# Editing a nanobody against an Rrf2 family transcriptional regulator

Target sequence: MNISTKTRYGFRLMIYLGLNHSENGSIQLGEIADKENISFKYLEKIVQMLKRSGLVSVKRGPKGGYRLMRPAENILLLDIYECLEGSSSVIGCVDNDMCDQNSSCTTISLWRGLTDVIKNFFSTQTLADIISEYQDKNHMFYI

Starting nanobody: DVQLQASGGGSVQAGGSLRLSCVASQNISSFKGMGWYRQVPGSQRERVALIAGVIILYAGSVEGRFTISRDNAKNSIYLQMNNLKPEDSAVYYCRAMKDGFYWGQGTQVTVSS

The two are predicted to dock like this:
């Protein structure tokens, strides 16, 4: 399994939005780019994918910016992962049953099993879960 | 639909142990996962432990001291809490992941120094 730079930065973007979420505000992309040390242009690409998938929303105007489309506790890690990678399968043929070689039937149950573990791992965790763990570690360091 | 009943909280001195139980109203073998969370007043709930299939995760602050386990026959998960510290004092909640998230009522854990 390969985790792209796009996906890693997308998770960092989503965590930043959740950590800095306020009921009355949105976060400008330039702020995120500066704080996370990610190029603005690359972050624009990522945020557009997240917006199309319904994970973030944009607010126009002088106080505009980006925010989570729904509470972090209602955003699965799987939602973020699949938005940015397009598939959570270990091997592409597992998703579409396109393995047509003699050995594919013999080993497909193995790869399907691994795929199910990965999907279960991501689908049982929310953005709030990882934000909470991050805050817990930070409180230990600063208290 | 899914009801969770957490129990086993109480007061204990630092260094002591407690065992929390969470009983589900449905067969937990069909759940995607279950976990324990805790909340100190004025803070958000934090994940303490997760069991999802063969995957078990712990918060760093409790790793090595707490053990989550599951008994499908009793529709239950447990949290064995050893070497308790005053900072473990909180209301503990169980959460089930099925077709959505379901929370149990909390059980208070108080650790005195």
């Amino acid at each position: 399994m390969n985790i792209s730079t796009k996906t890693r930065y997308g998770f960092r973007l989503m965590i930043y939005l959740g950590l800095n979420h306020s009921e009355n505000g949105s976060i400008q992309l330039g702020e995120i780019a500066d704080k996370e040390n990610i190029s603005f242009k690359y972050l624009e690409k990522i945020v557009q994918m997240l917006k199309r998938s319904g994970l973030v929303s944009v607010k126009r105007g002088p106080k505009g910016g980006y925010r989570l489309m729904r509470p972090a506790e209602n955003i699965l890690l799987l939602d973020i992962y699949e938005c940015l990678e397009g598939s959570s399968s270990v091997i592409g043929c597992v998703d579409n049953d396109m393995c047509d070689q003699n050995s594919s039937c013999t080993t497909i149950s193995l790869w399907r099993g691994l795929t199910d573990v990965i999907k279960n791992f991501f689908s049982t965790q929310t953005l709030a879960d990882i934000i909470s763990e991050y805050q817990d570690k930070n409180h230990m360091f600063y208290i | 639909d899914v009801q969770l009943q957490a129990s086993g909280g109480g007061s204990v001195q630092a260094g002591g142990s407690l065992r929390l139980s969470c009983v589900a109203s449905q067969n937990i073998s069909s759940f995607k996962g279950m976990g324990w969370y805790r909340q100190v007043p004025g803070s958000q709930r934090e994940r303490v432990a997760l069991i999802a299939g063969v995957i078990i995760l712990y918060a760093g602050s409790v790793e090595g001291r707490f053990t989550i386990s599951r008994d499908n026959a009793k529709n239950s998960i447990y949290l064995q809490m050893n070497n308790l510290k005053p900072e473990d004092s909180a209301v503990y909640y169980c959460r089930a992941m099925k077709d959505g998230f379901y929370w149990g009522q909390g059980t208070q854990v108080t650790v005195s120094s």

The target is an Rrf2 family transcriptional regulator from Spirochaetaceae, possibly a single domain of it. All structures and binding outcomes here are computed rather than measured. Numbering is sequential along each chain and follows no antibody scheme.

The site comprises target helix residues Asn120, Phe121, Thr124, Asp129, Glu133 and Asp136, and loop residues Leu76, Gln125 and Thr126. The nanobody's framework meets the acidic part, where its Tyr37 hydrogen-bonds to Asp129 and its Arg47 forms a salt bridge with Glu133. Its three binding loops, CDR1 to CDR3, cover the uncharged surface around Thr124. Each step edits the best design so far, and every edited residue belongs to the binder.

## 1. Lys32Leu, Ala52Pro and Asp99Asn

With Lys32Leu, Ala52Pro and Asp99Asn, the predicted interaction loses strength against the starting design, which is kept. Originally, the backbone of Lys32 in CDR1 hydrogen-bonds to target Asn120, Ala52 in CDR2 rests on target Thr124, and Asp99 in CDR3 has no stable partner. The variant cannot be placed confidently on the target. Proline may distort CDR2, but no single edit can be blamed.

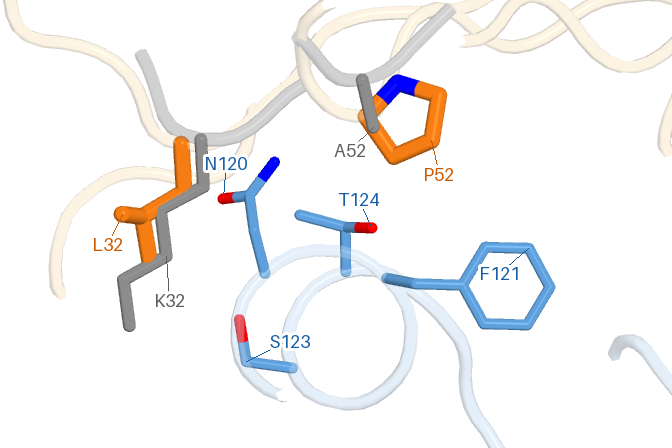
Ala52Pro and Lys32Leu near target Asn120 and Thr124, with old side chains in gray, new ones in orange and target residues in blue. Here and below, any dashes link polar atoms that lie close in one sampled model; the text counts only contacts that most of the models share.

## 2. Leu50Asn and Arg95Lys

Leu50Asn and Arg95Lys yield a looser predicted binder and are discarded. Leu50 in CDR2 lies against target Gln125, while Arg95 in CDR3 hydrogen-bonds to the backbone of target Thr124 and forms a salt bridge with Asp129. The new contacts are uncertain. Asparagine offers less nonpolar surface than leucine, and lysine has fewer hydrogen-bond donors than arginine, so either edit could matter.

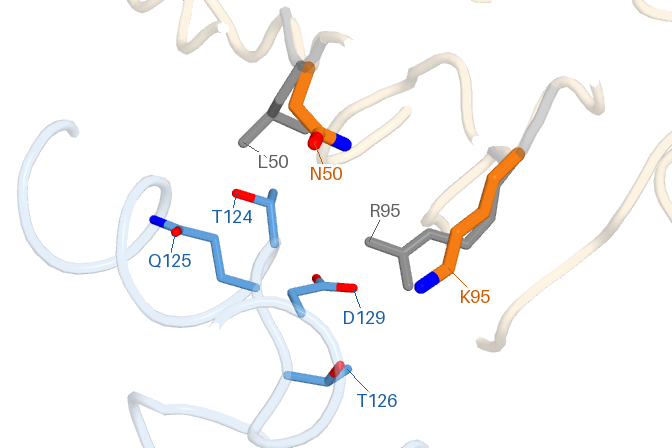
Arg95Lys and Leu50Asn, overlaid on the earlier pose, near target Thr124, Gln125 and Asp129.

## 3. Gly33Phe and Leu57Ser

With Gly33Phe and Leu57Ser present, the binder's hold is expected to loosen, so neither is retained. Gly33 in CDR1 grazes target Thr124, and Leu57 in CDR2 lightly contacts target Phe121 and Gln125. No reliable arrangement emerges for the variant. A ring replacing glycine may crowd the interface, while serine removes nonpolar surface beside Phe121.

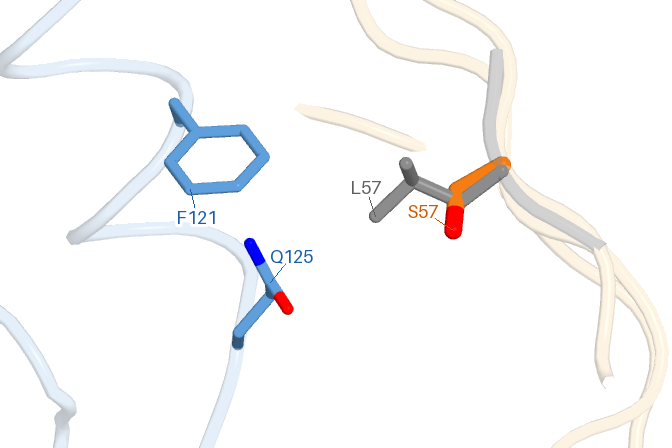
Leu57Ser, overlaid on the earlier pose, beside target Phe121 and Gln125.

## 4. Lys32Leu, Asp99Asn and Phe101Glu

The binder carrying Lys32Leu, Asp99Asn and Phe101Glu underperforms the starting design in predicted binding and is dropped. Phe101 in CDR3 sits against target Leu76 and Thr126, and a carboxylate is probably a poor partner for that leucine. However, the variant's placement is unresolved, and the other two edits also appear in step 1, so they may share the cost.

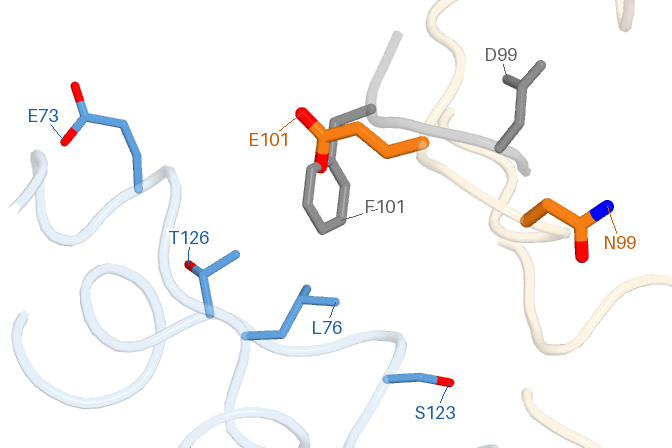
Phe101Glu and Asp99Asn near target Glu73, Leu76 and Thr126.

## 5. Gly33Asn

The modelled interaction of the Gly33Asn variant is weaker than that of the starting design, which stays. Glycine only brushes target Thr124, and with asparagine the complex has no dependable geometry. This single edit suggests that position 33 has little room for a side chain or needs glycine's backbone flexibility.

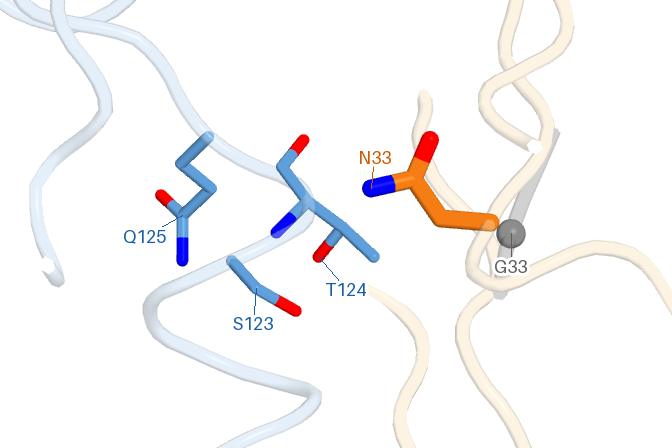
Gly33Asn, overlaid on the earlier pose, near target Ser123, Thr124 and Gln125.

## 6. Arg95Asn

Arg95Asn, applied alone, gives a binder predicted to be looser and is rejected. Asparagine is short and neutral, so it cannot reproduce arginine's salt bridge to target Asp129 and may not reach the Thr124 backbone. Length or positive charge therefore seems useful here, although the variant's own contacts cannot be established.

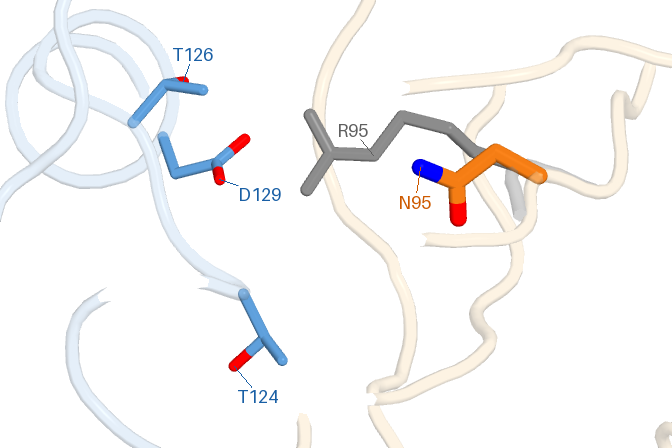
Arg95Asn near target Thr124, Thr126 and Asp129.

## 7. Val54Phe and Met97Phe

Once Val54Phe and Met97Phe are present, the predicted hold tightens, and this variant becomes the best design so far. In CDR3, Met97 contacts target Thr124, whereas Phe97 covers both Thr124 and Leu76, plausibly because a broad ring fits their nonpolar surfaces. In CDR2, Val54 has no lasting contact, while Phe54 just reaches target Val117.

The binder also shifts. Its Arg45 gains a salt bridge with target Glu73, its Leu50 moves from Gln125 to Thr124, and its Arg95 exchanges the backbone of Thr124 for that of Glu73. Binder Lys32 loses its hydrogen bond to Asn120. This step alone cannot divide the credit between the edits.

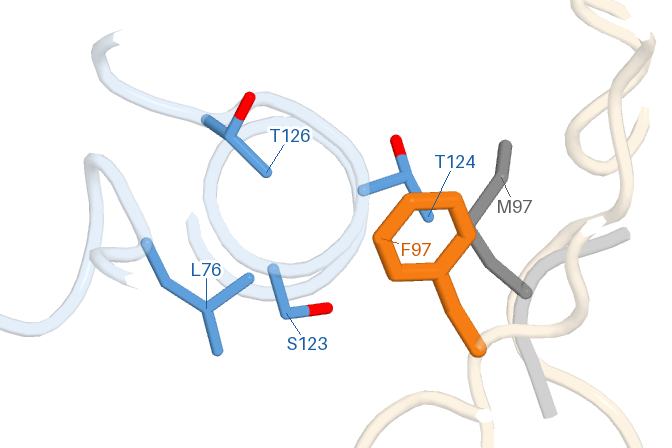
Met97Phe near target Leu76, Thr124 and Thr126.

## 8. Phe101Met

The binder with Phe101Met outperforms the best design so far in computed binding, and the edit is carried forward. Both side chains lie against target Asn74 and Leu76, so local contacts do not explain the gain. Elsewhere, the backbone of binder Lys32 regains its hydrogen bond to target Asn120. Flexible methionine may let the binder settle more comfortably.

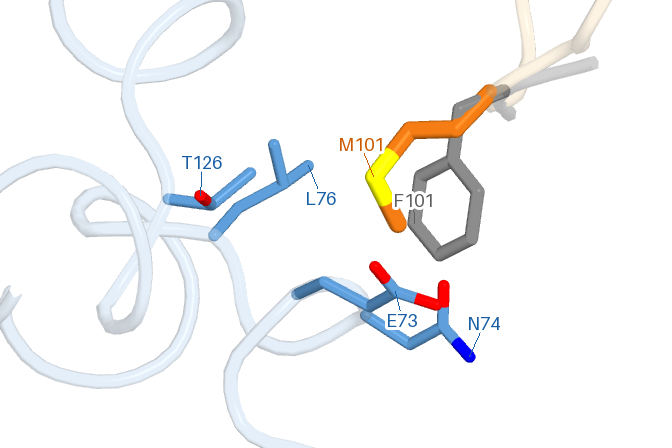
Phe101Met near target Asn74, Leu76 and Thr126.

## 9. Ile55Met and Leu57Asp

The interaction made by the Ile55Met and Leu57Asp variant loses predicted strength, and both edits are set aside. In the best design so far, Ile55 and Leu57 of CDR2 both press against target Phe121. Met55 preserves its contact, but Asp57 has no steady partner. The likely cost is replacing a hydrophobic neighbor of the ring with a charge, though that edit is not isolated.

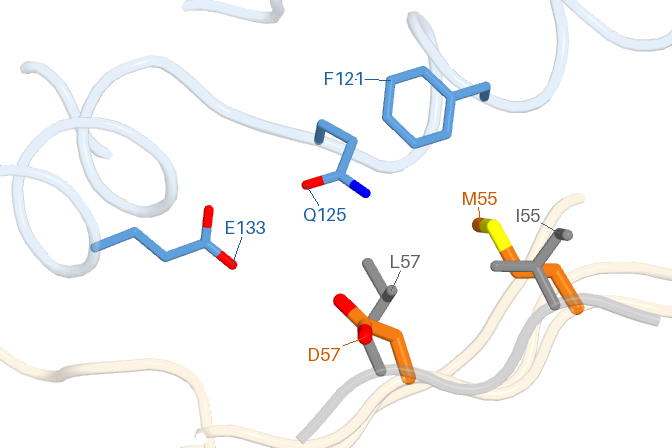
Ile55Met and Leu57Asp near target Phe121, Gln125 and Glu133.

## 10. Lys32Asn, Leu57Pro and Phe97Tyr

Together, Lys32Asn, Leu57Pro and Phe97Tyr yield a far looser predicted binder, which is not kept. The edits affect contacts with target Asn120, Phe121, and the Leu76 and Thr124 patch, respectively, and leave no trustworthy pose. Proline may disturb the backbone, and tyrosine may bury a hydroxyl without a partner.

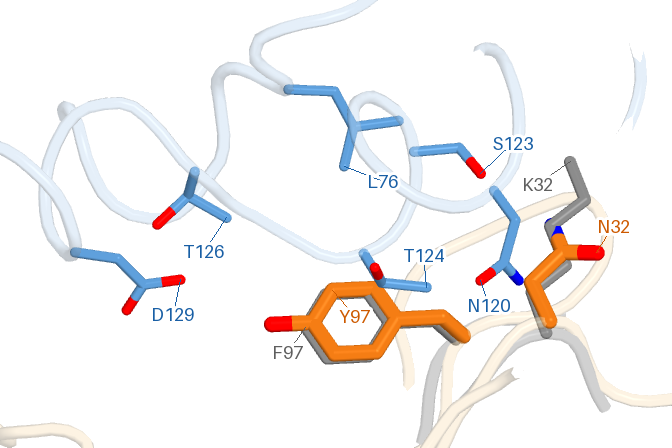
Phe97Tyr and Lys32Asn near target Leu76, Asn120 and Thr124.

## 11. Lys32Leu, Gly33Lys and Ala52Gln

With Lys32Leu, Gly33Lys and Ala52Gln in place, the hold is predicted to loosen greatly, and the best design so far stands. Binder Lys32 lies against target Asn120 as well as bonding to it, while the small Gly33 and Ala52 sit by target Thr124. Longer side chains could crowd that threonine, but the variant's position is too uncertain to confirm this.

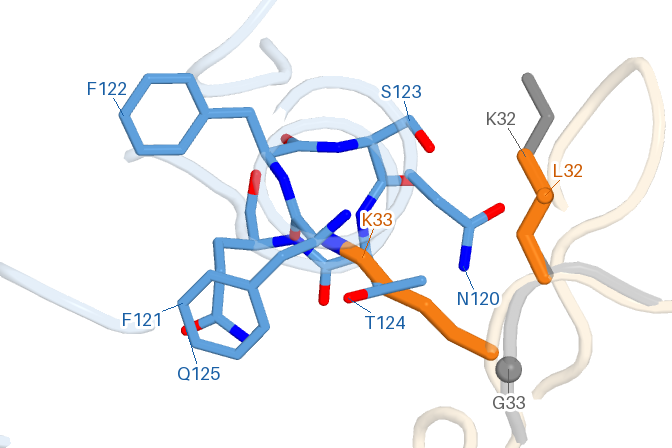
Lys32Leu and Gly33Lys, overlaid on the earlier pose, near target Asn120, Phe121 and Thr124.

## 12. Gly33Met and Phe97His

Carrying Gly33Met and Phe97His, the binder falls far below the best design so far in predicted binding and is discarded. It has no well-defined placement. Methionine adds bulk beside target Thr124, and histidine offers target Leu76 and Thr124 a smaller, more polar ring. Either change could account for the loss.

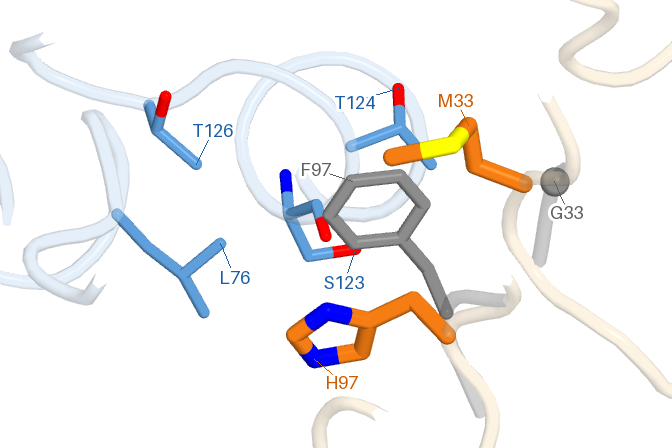
Phe97His and Gly33Met, overlaid on the earlier pose, near target Leu76 and Thr124.

## 13. Phe31Ile

The Phe31Ile variant roughly keeps the predicted strength of the best design so far and does not replace it. Neither residue at this CDR1 position makes a consistent target contact, which probably explains the tolerance. Binder Arg47 gains packing against target Gln125 without evident benefit.

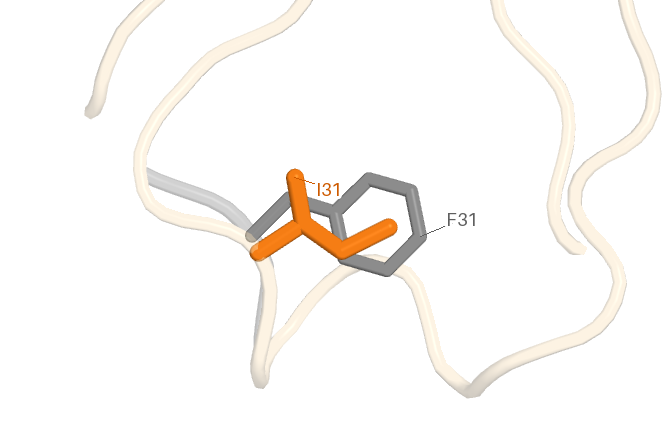
Phe31Ile, with no target residue close enough to be drawn.

## 14. Phe97Met

Phe97Met, which restores the starting residue, yields a much looser predicted binder, so Phe97 stays. Without the ring against target Leu76 and Thr124, no confident arrangement is found, even though binder Phe54 remains. This isolates the importance of Phe97 in this design and suggests that hydrophobicity without the ring's shape is insufficient.

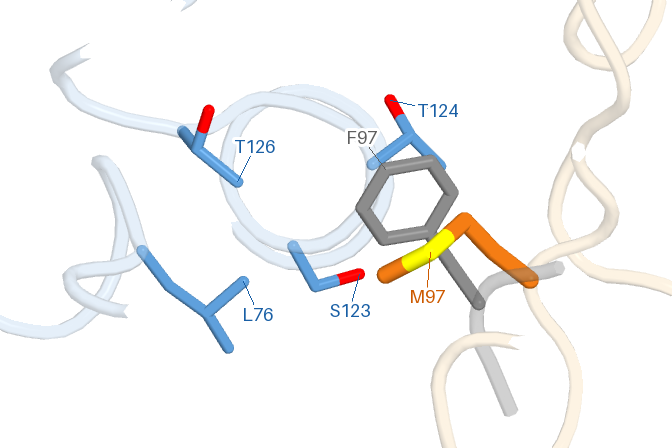
Phe97Met near target Leu76, Thr124 and Thr126.

## 15. Ser29Leu, Gly53Glu and Arg95Lys

When Ser29Leu, Gly53Glu and Arg95Lys are present, the modelled hold tightens, and all three are carried forward. Position 29 in CDR1 has no stable target contact before or after. In CDR2, Glu53 makes a backbone hydrogen bond to target Asn120 that glycine lacks. Neighboring Phe54 adds its own backbone bond to Asn120 and settles against both that residue and target Asp116.

Arg95, which by now hydrogen-bonds to target Asn74 and the Glu73 backbone, gives way to a lysine that only skims Glu73 and Thr126. The gain may therefore come from a better-seated CDR2, although no edit is tested alone.

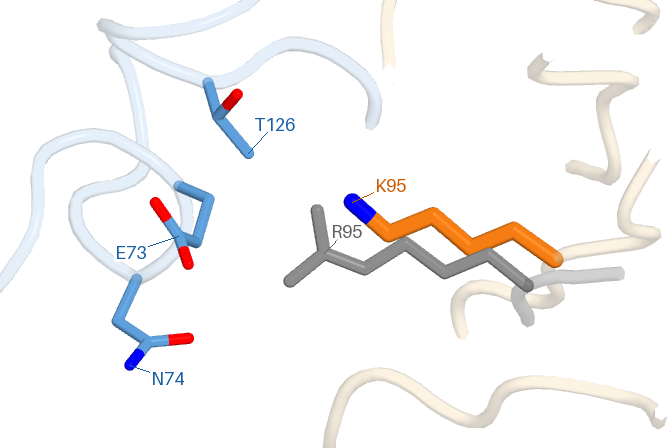
Arg95Lys near target Glu73, Asn74 and Thr126.

## 16. Phe97His

The binder carrying Phe97His greatly underperforms the best design so far in computed binding and is rejected. Phenylalanine covers target Leu76 and Thr124, whereas the histidine variant cannot be reliably positioned. A ring alone is apparently not enough, and this patch seems to need a large, nonpolar one.

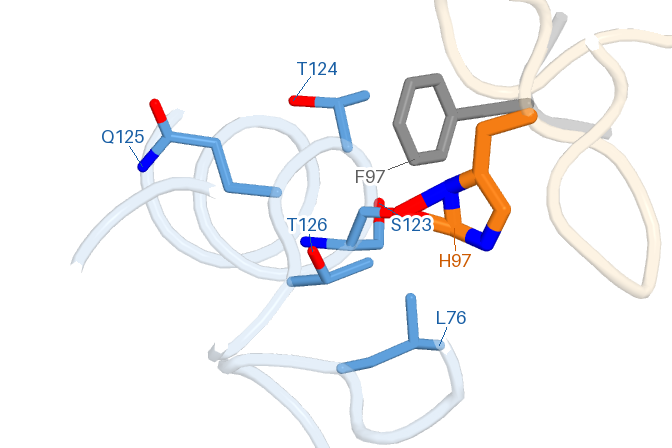
Phe97His near target Leu76, Thr124 and Thr126.

## 17. Lys32Met, Leu50Thr and Phe97His

With Lys32Met, Leu50Thr and Phe97His, the predicted interaction loses much of its strength, and none is kept. Beforehand, the Lys32 backbone bonds to target Asn120, and Leu50 and Phe97 both contact target Thr124. The new contacts are undetermined. Phe97His alone causes a large loss, so little can be inferred about the other two edits.

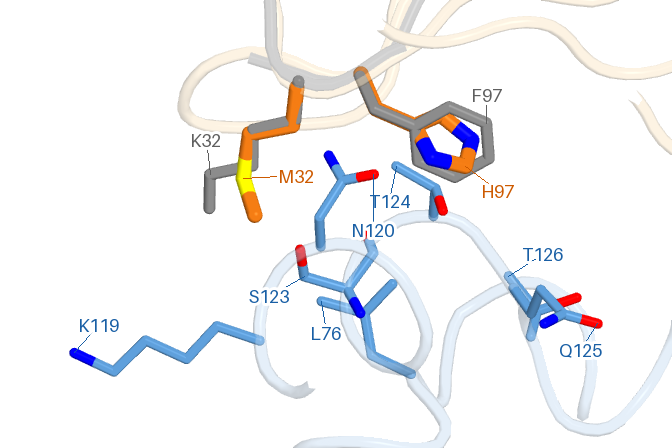
Phe97His and Lys32Met, overlaid on the earlier pose, near target Leu76, Asn120 and Thr124.

## The final design

The best design overall comes from step 15 and carries Ser29Leu, Gly53Glu, Val54Phe, Arg95Lys, Met97Phe and Phe101Met. It is predicted to bind far better than the start, with moderate confidence in the modelled interface.

Final sequence: DVQLQASGGGSVQAGGSLRLSCVASQNILSFKGMGWYRQVPGSQRERVALIAEFIILYAGSVEGRFTISRDNAKNSIYLQMNNLKPEDSAVYYCKAFKDGMYWGQGTQVTVSS

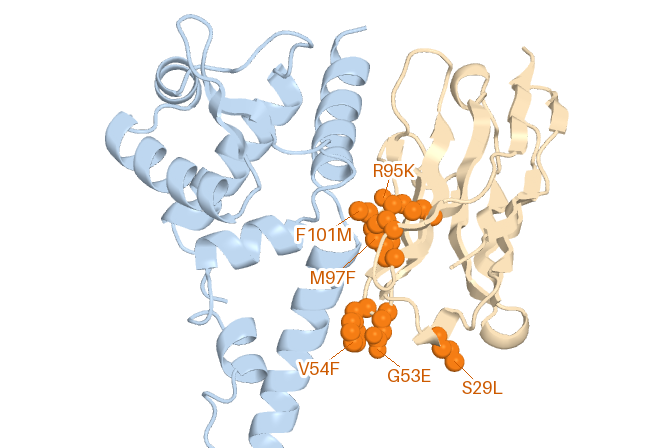
The final complex, with the target in pale blue, the binder in pale orange and side chains that differ from the start as orange spheres.

## What this target wants from a binder

The predictions most clearly favor phenylalanine at binder position 97, against target Leu76 and Thr124, and they prefer methionine to phenylalanine at nearby position 101. The favored design keeps Gly33, Ala52 and Leu50 around target Thr124 and hydrophobic Ile55 against Phe121. The backbones of its residues 32, 53 and 54 hydrogen-bond to target Asn120, while Phe54 covers Asp116 and Val117. Framework Tyr37 and Arg47 supply polar partners for the target's acidic Asp129 and Glu133, although no edit tests them.

Single edits argue against methionine or histidine at 97 and asparagine at 33 or 95, while lysine at 95 is tolerated in the final combination. With less certainty, because the edits come in groups, the predictions also disfavor bulky residues at 33, proline or glutamine at 52, polar residues at 50, glutamate at 101, and replacement of Lys32 or Leu57.